# Side-chain replacements in a minibinder against a DUF815 domain-containing protein

The target was a DUF815 domain-containing protein from Gammaproteobacteria.

Target sequence: IALSDRFGLWISFYPFTQDHFLAVVRHWVGVLAGQVGLQWEWSHDLEILAIRWALGRGNRNGRCAYQFARSWVGQQLLGAGQ

Starting minibinder: EESFSEEEFKELHRRFVREILEEVRLVLNGGGLSVKEILSQSKLHTRNESLKSEVEYIYKLALEETERIIEREQ

This is the structural model for those sequences.
């Protein structure tokens, strides 16, 4: 992030609860899937993938949720084209 | 005594508002948290102790401005 480069500065957001994180993930998956016409359902498997994604990054914030949603929808599109 | 030039002050303020606003917008649509709650989860970090007070002042102003922007959008 540009703020950290010159002055040793950064802004963080404390992690959401798991329920709030998953709500943000669900929202963004819905928005992104809708934009590309992807049929999808919220599922326990999707929740597990989102939780694992967040664990790998060490923070459950809005950016993390959005990045997961983009990655997951993109992967579904590749699978759908098969 | 170290301080930011007017130009640096404005640039940091603009960057702080941009970054905070991005996160708030990403989270609000998921529901469950108000703008004030999301902003209260924000924390500034710095390695530079000599500028800490001035950076914290700029950051506080950025939180206030972000809240005003979001409230106008709602």
């Amino acid at each position: 992030i540009a703020l950290s480069d010159r002055f040793g500065l950064w802004i963080s957001f404390y992690p959401f609860t798991q329920d709030h994180f998953l709500a943000v993930v669900r929202h963004w998956v819905g928005v992104l899937a809708g934009q590309v016409g992807l049929q999808w359902e919220w599922s326990h498997d999707l929740e597990i993938l989102a939780i694992r994604w967040a664990l790998g990054r060490g923070n459950r914030n809005g950016r993390c949720a959005y990045q997961f949603a983009r990655s997951w929808v993109g992967q579904q599109l590749l699978g759908a084209g098969q | 005594e170290e301080s930011f030039s007017e130009e640096e002050f404005k640039e940091l303020h603009r960057r702080f508002v941009r970054e905070i606003l991005e996160e708030v917008r990403l989270v609000l649509n998921g529901g469950g948290l108000s703008v004030k709650e999301i902003l209260s989860q924000s924390k500034l970090h710095t390695r530079n102790e000599s500028l800490k007070s001035e950076v914290e002042y700029i950051y506080k102003l950025a939180l206030e401005e972000t809240e005003r922007i979001i409230e106008r959008e709602q």

All structures and outcomes here were computed, so each verdict reflects a predicted interface and not a laboratory measurement.

## E23Y

Binding was modelled for E23Y, which neither helped nor hurt relative to the template (the best design so far, here the starting one). In the binder's first helix, Glu23 packed against target Phe13, Asn61 and Gly62 and hydrogen-bonded to the backbone of Gly62 and Arg63. Tyrosine kept the Phe13 and Gly62 interactions, perhaps enough to compensate for losing the others and the salt bridge from binder Glu22 to target Arg63. The template was unchanged.

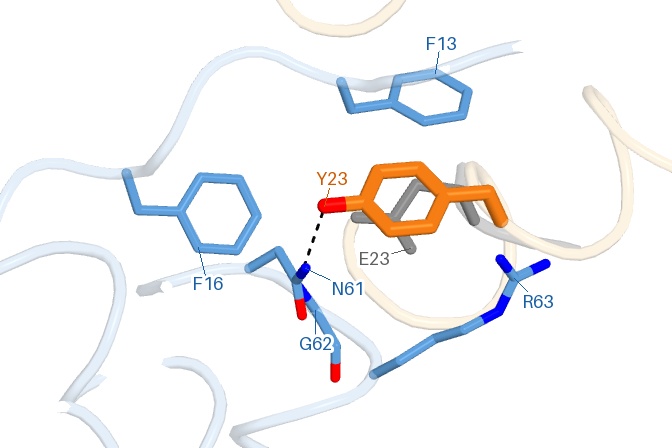
E23Y near target Phe13, Asn61, Gly62 and Arg63, with the old side chain gray, the new one orange and target residues blue. Throughout, dashed lines are the polar contacts of just the one model drawn; the text counts only contacts that most of the models share.

## R15L + L33F

R15L + L33F was predicted to be neutral for binding and was not kept. In the first helix, leucine rested against target Leu3 just as arginine had. At loop position 33, phenylalanine preserved the contact with target His20 and also reached Phe16, but the added aromatic packing brought the pair no net advantage.

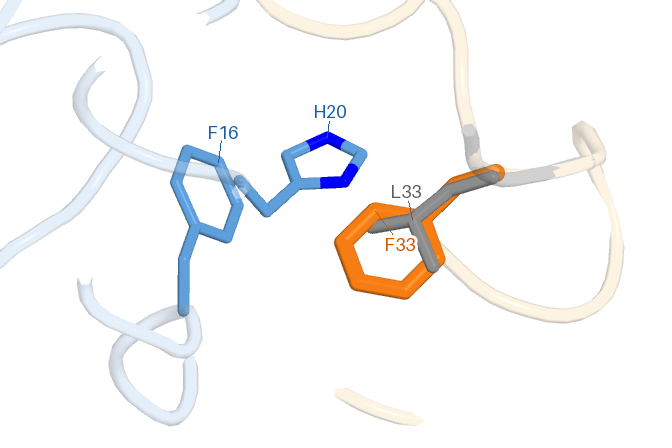
L33F beside target Phe16 and His20.

## V27E + V55F

V27E + V55F was a predicted loss for binding, so the template stood. Glu27 retained valine's contact with target Phe16 and hydrogen-bonded to the target Gly62 backbone. In the third helix, Phe55 added target Phe7 to the existing Leu9 contact, while binder Ile20 lost target Phe13. A charge in nonpolar surroundings or the bulkier ring may have outweighed the new contacts.

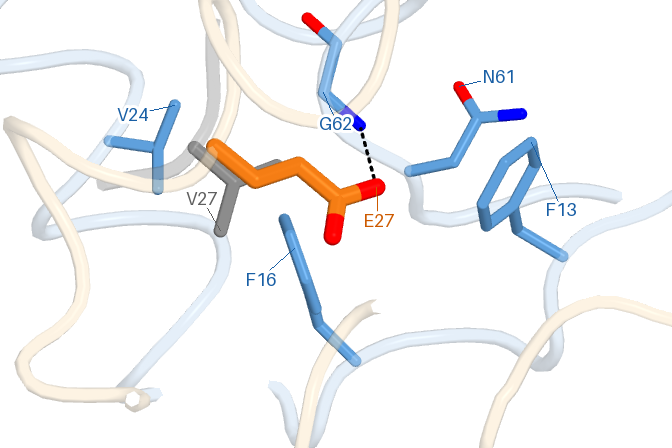
V27E among target Phe13, Phe16, Val24 and Gly62.

## R15F

With R15F introduced, the binder's predicted affinity for the target held steady. The ring lay against target Ser4 instead of Leu3. Together with the earlier leucine variant, this suggested that a more hydrophobic residue 15 offered little. Arginine stayed in the template.

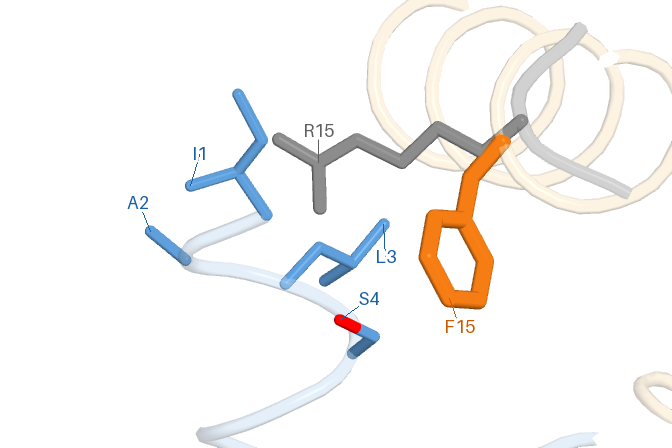
R15F near target Leu3 and Ser4.

## E19L + V27I

With E19L + V27I in place, the binder underperformed the template in the prediction, and both were discarded. Glu19, in the first helix, had packed against target Ile1 and Ile11, whereas leucine only grazed Ile11 and Phe13. Ile27 kept target Phe16 and reached Gly62. Looser packing at 19 or crowding at 27 could have been responsible.

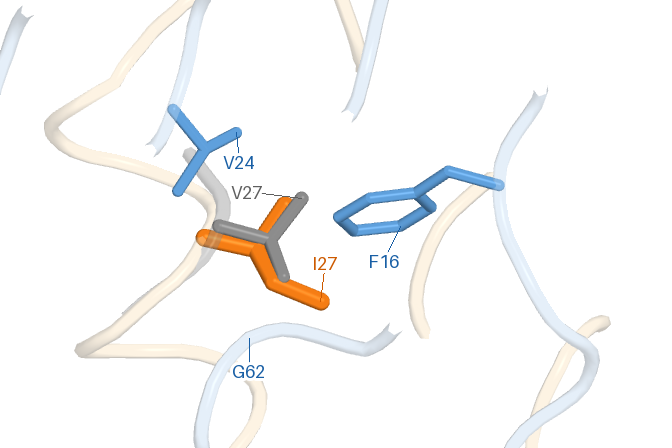
V27I beside target Phe16, Val24 and Gly62.

## E23T + K43F

Binding was modelled for E23T + K43F, which hurt it severely. The variant could not be placed reliably on the target and was dropped. In the template, binder Lys43 lay in a strand paired with the target's strand through backbone hydrogen bonds at Ser12. Threonine may have been too short to replace the bonds made by binder Glu23, though its effect was not isolated.

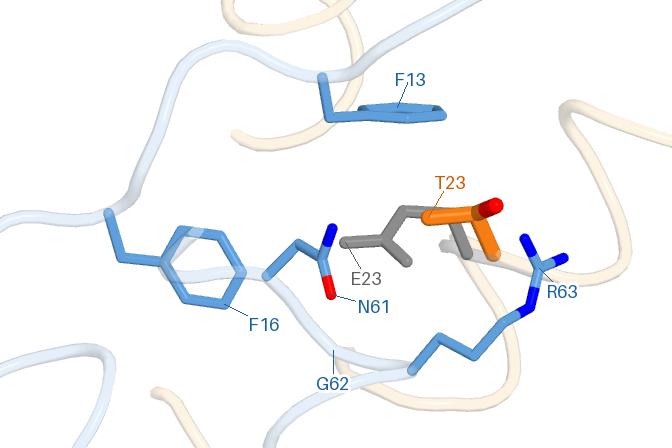
E23T with target Phe13, Asn61, Gly62 and Arg63.

## H45N + Y59I

H45N + Y59I was computed to be neutral for binding, leaving the template as it was. In the binder's strand, Asn45 kept histidine's interactions with target Trp10 and Ser12 and added a hydrogen bond to the Trp10 backbone. In the third helix, Ile59 lost tyrosine's contact with target Ile11. Other contacts shifted in both directions, so gains and losses may have cancelled.

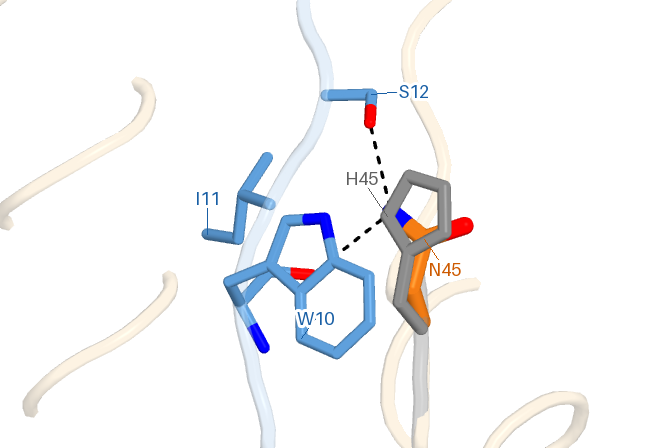
H45N opposite target Trp10, Ile11 and Ser12.

## L12I

L12I was a predicted gain for binding, and the variant became the template. In the first helix, Leu12 had packed against target Leu3 and Leu9, while isoleucine in this model touched only Leu9. Branching nearer the backbone may have suited this hydrophobic patch, but the contacts alone did not explain the improvement.

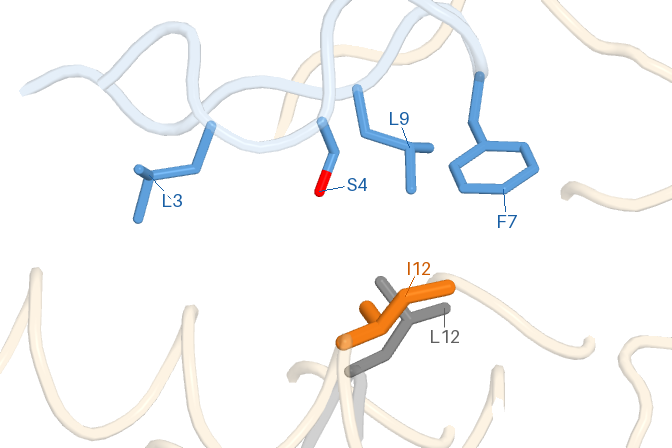
L12I facing target Leu3, Phe7 and Leu9.

## H45I + R47Y

With H45I + R47Y introduced, predicted affinity fell, and neither was retained. Ile45 stayed paired with target Trp10, but its nonpolar side chain could not hydrogen-bond to Ser12. In the loop after the binder's strand, Tyr47 still packed on target Trp10 but lacked arginine's backbone pairing with Gly8. Either missing interaction could have loosened this end of the strand.

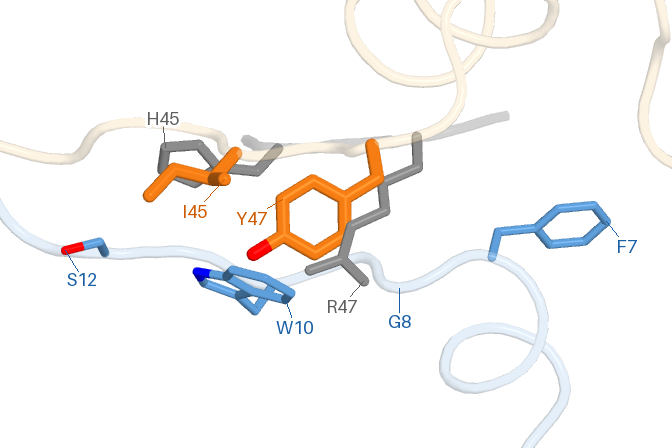
H45I + R47Y alongside target Gly8, Trp10 and Ser12.

## E23F + K43S

With E23F + K43S in place, the binder was predicted to fall far short of the template. No dependable bound arrangement emerged, and the pair was rejected. Phenylalanine lacks the hydroxyl of the tolerated Tyr23 and cannot hydrogen-bond to the backbone of target Gly62. That was a plausible cause, although serine in the binder's strand may have contributed.

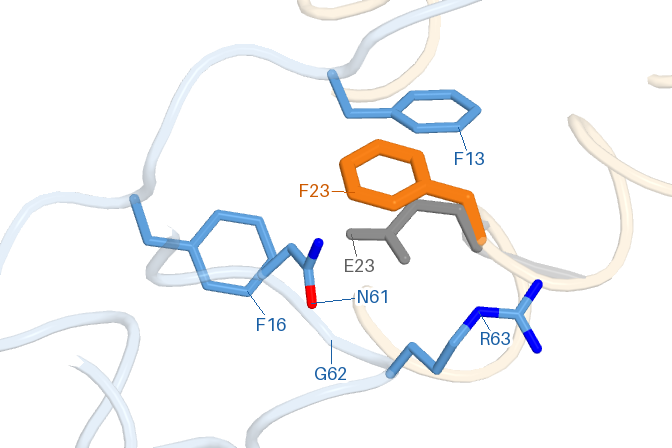
E23F with target Phe13, Asn61, Gly62 and Arg63.

## K43A

Binding was modelled for K43A, which made no appreciable difference and was not adopted. Alanine preserved the backbone pairing with target Ser12. The lysine side chain thus appeared dispensable, which pointed suspicion toward position 23 in the earlier variants that changed both sites.

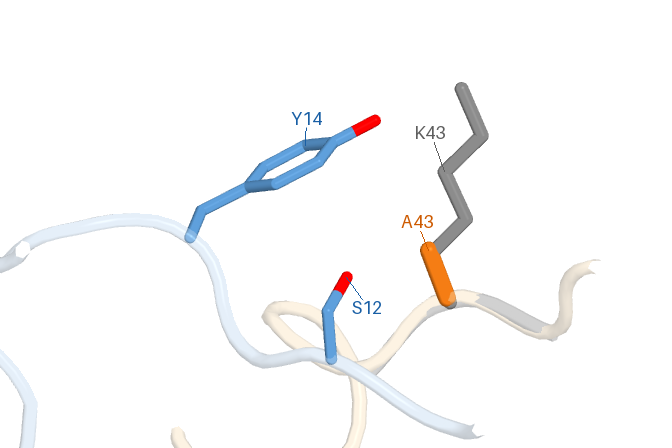
K43A opposite target Ser12 and Tyr14.

## G30A + Q41S

G30A + Q41S was predicted to be favorable for binding and formed the next template. At the end of the first helix, Gly30 had only brushed target Ala23, Val24 and His27, whereas alanine packed against Val24 and His27. Its methyl group may have filled a gap and steadied the helix.

In the second helix, Ser41 kept the backbone pairing with target Tyr14 and packed on that residue instead of Phe16. Binder Asn29 also gained a hydrogen bond to target His27 and contact with Trp28, and binder Leu33 touched target His20. Neither replacement was tested alone.

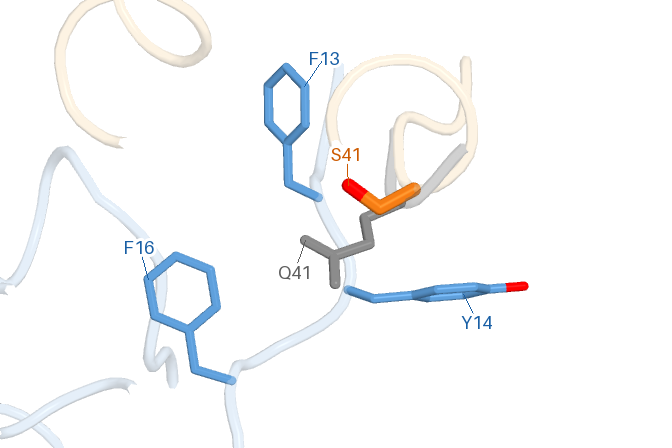
Q41S near target Phe13, Tyr14 and Phe16.

## L26R + L51A

L26R + L51A was a large predicted loss for binding, with no trustworthy model of the complex, and was discarded. In the first helix, Leu26 had nestled among target Trp28, Gly62, Arg63 and Tyr66. Arginine would bring a positive charge into this partly aromatic pocket, beside Arg63, making it the likelier cause. Loop residue Leu51 had no consistent target contact, though shortening it could have affected the binder's fold.

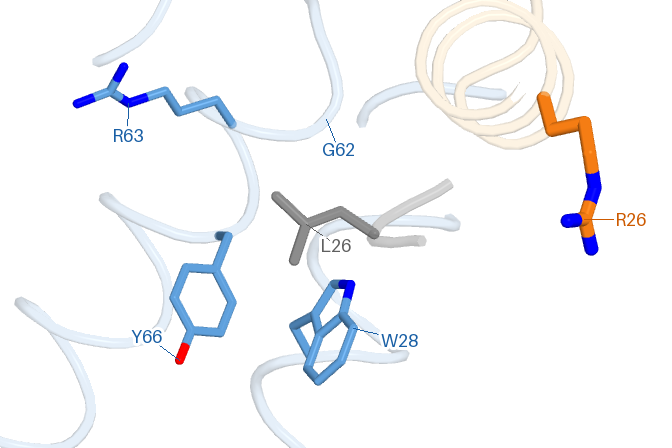
L26R laid onto the earlier design's pose, with target Trp28, Gly62, Arg63 and Tyr66.

## R15E + G32V

With R15E + G32V introduced, computed affinity rose, and both entered the template. Glu15 touched target Leu3 as arginine had. In the loop after the first helix, Val32 lightly met target His20, Ala23 and Val24, where glycine had made no steady contact. Binder Ser41 lost its packing on target Tyr14. The charge reversal or the added nonpolar surface may have helped, but these modest contact changes did not settle which.

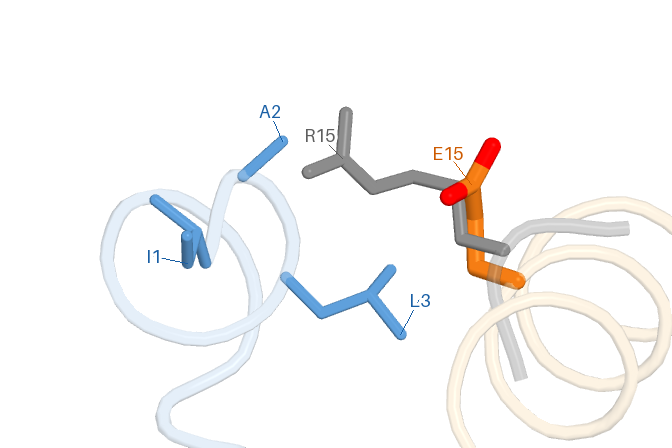
R15E near target Ile1, Ala2 and Leu3.

## K43L + H45W

With K43L + H45W in place, the binder trailed the template in predicted binding, and the pair was set aside. Both strand positions kept their backbone pairing, and Trp45 still packed on target Trp10 and hydrogen-bonded to Ser12. Leu43 lacked the contact with target Tyr14 that lysine made in this template. Since alanine had been tolerated at 43, tryptophan's bulk was a possible cause, though the contacts gave no clear answer.

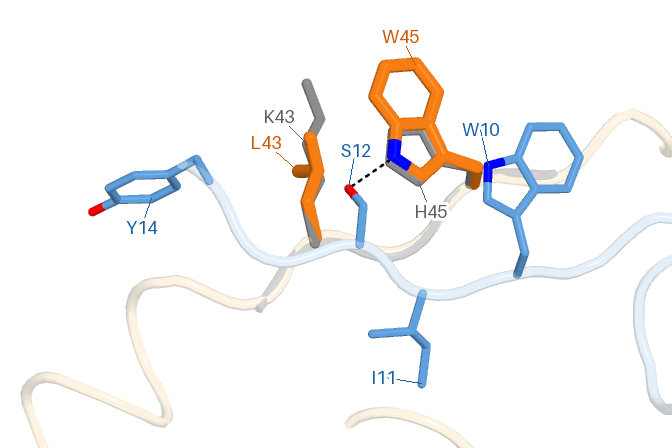
K43L + H45W across from target Trp10, Ser12 and Tyr14.

## E23P + N29Q

Binding was modelled for E23P + N29Q, which hurt it greatly, so the template remained. Pro23 touched target Asn61 and Arg63 but lost glutamate's hydrogen bonds and Phe13 packing. Gln29 kept target Trp28 but gave up asparagine's hydrogen bonds to His27. Farther away, binder Ile12 and Phe16 lost target Leu9 and Ile11, respectively, consistent with proline distorting the first helix.

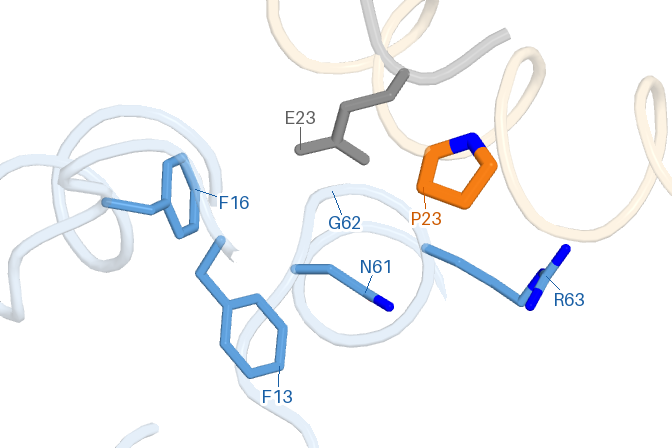
E23P with target Phe13, Asn61, Gly62 and Arg63.

## F16L + E23N

F16L + E23N was predicted to be strongly unfavorable for binding and was rejected. Binder Phe16, in the first helix, had spanned target Leu3, Leu9 and Ile11, and the smaller leucine missed Leu9. Asn23 touched only target Phe13, apparently too short to bond to the Gly62 and Arg63 backbone. Binder Asn29 also lost interactions with target His27 and Trp28, suggesting a broadly loosened helix.

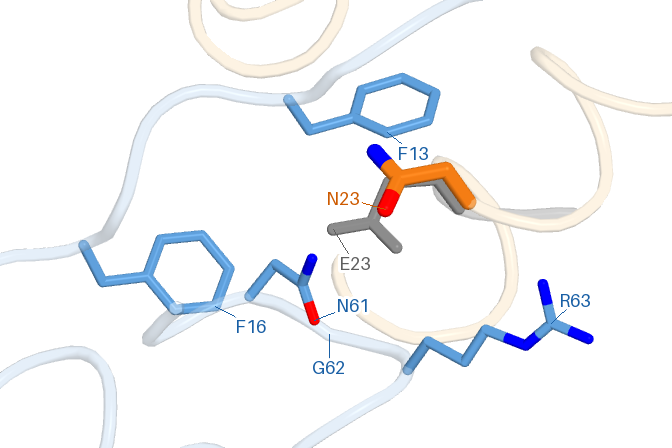
E23N with target Phe13, Asn61, Gly62 and Arg63.

## E19R

E19R was a major loss for predicted binding and was not carried forward. Glu19 only skimmed target Ile1, Ile11 and Phe13 in this template, but arginine placed a positive charge close to target Arg63. Repulsion probably disturbed the helix: binder Glu11 lost its salt bridge to target Arg6, and binder Ile12 and Ile20 lost target Phe7 and Ile11, respectively. Even a lightly contacting position could therefore matter.

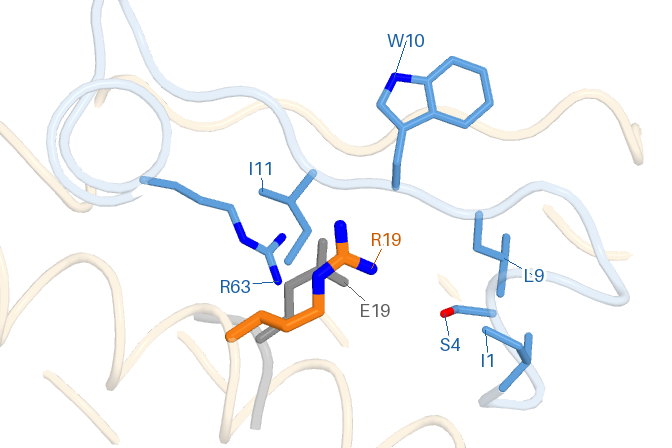
E19R near target Ile1, Ile11 and Arg63.

## E15Y + K43Y

With E15Y + K43Y introduced, modelled affinity fell, and the template was retained. Tyr15 still touched target Leu3, and Tyr43 kept the interactions with target Ser12 and Tyr14. Binder Phe16 lost target Leu3, while binder Val32 gained target Val24. These shifts explained little, although removing Glu15 may have undone part of the earlier gain.

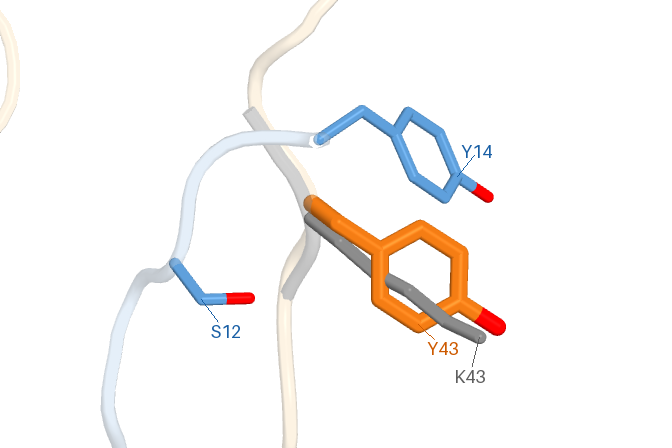
K43Y opposite target Ser12 and Tyr14.

## The final design

The best design combined L12I, R15E, G30A, G32V and Q41S. It had a confidently modelled interface and was predicted to bind far better than the starting minibinder.

Final sequence: EESFSEEEFKEIHREFVREILEEVRLVLNAGVLSVKEILSSSKLHTRNESLKSEVEYIYKLALEETERIIEREQ

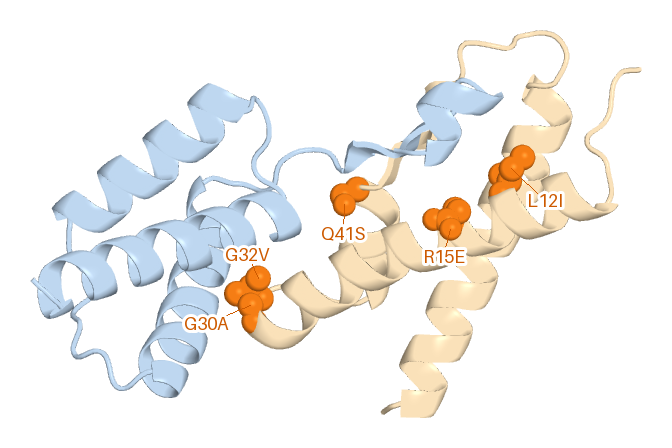
The final complex, with the target pale blue, the binder pale orange and side chains that differ from the start as orange spheres.

## What the target wants from a binder

The predictions favored a helix with hydrophobic Ile12, Phe16 and Ile20 covering the target's Leu3, Phe7, Leu9, Ile11 and Phe13. Further along, binder Leu26 filled the pocket by target Trp28 and Tyr66, Val27 met target Phe16, and Asn29 hydrogen-bonded to target His27. Compact nonpolar residues at binder positions 30 and 32, Ser41 and Glu15 all belonged to improved variants, but only Ile12 was beneficial in isolation.

Around target Arg63, the models preferred acidic binder residues at 19, 22 and 23. Position 23 appeared to need a long side chain able to hydrogen-bond to the target Gly62 backbone, as glutamate and tyrosine did. Arginine at 19 was the clearest thing to avoid. Arginine at 26, and short residues, proline or phenylalanine at 23, also accompanied large predicted losses, though always with a second replacement.

The predictions also favored keeping binder residues 41, 43, 45 and 47 paired with the backbone of target Tyr14, Ser12, Trp10 and Gly8. A modest polar side chain such as histidine or asparagine suited position 45, and position 43 accepted lysine or alanine. No variant with a large hydrophobic replacement along this stretch improved predicted binding.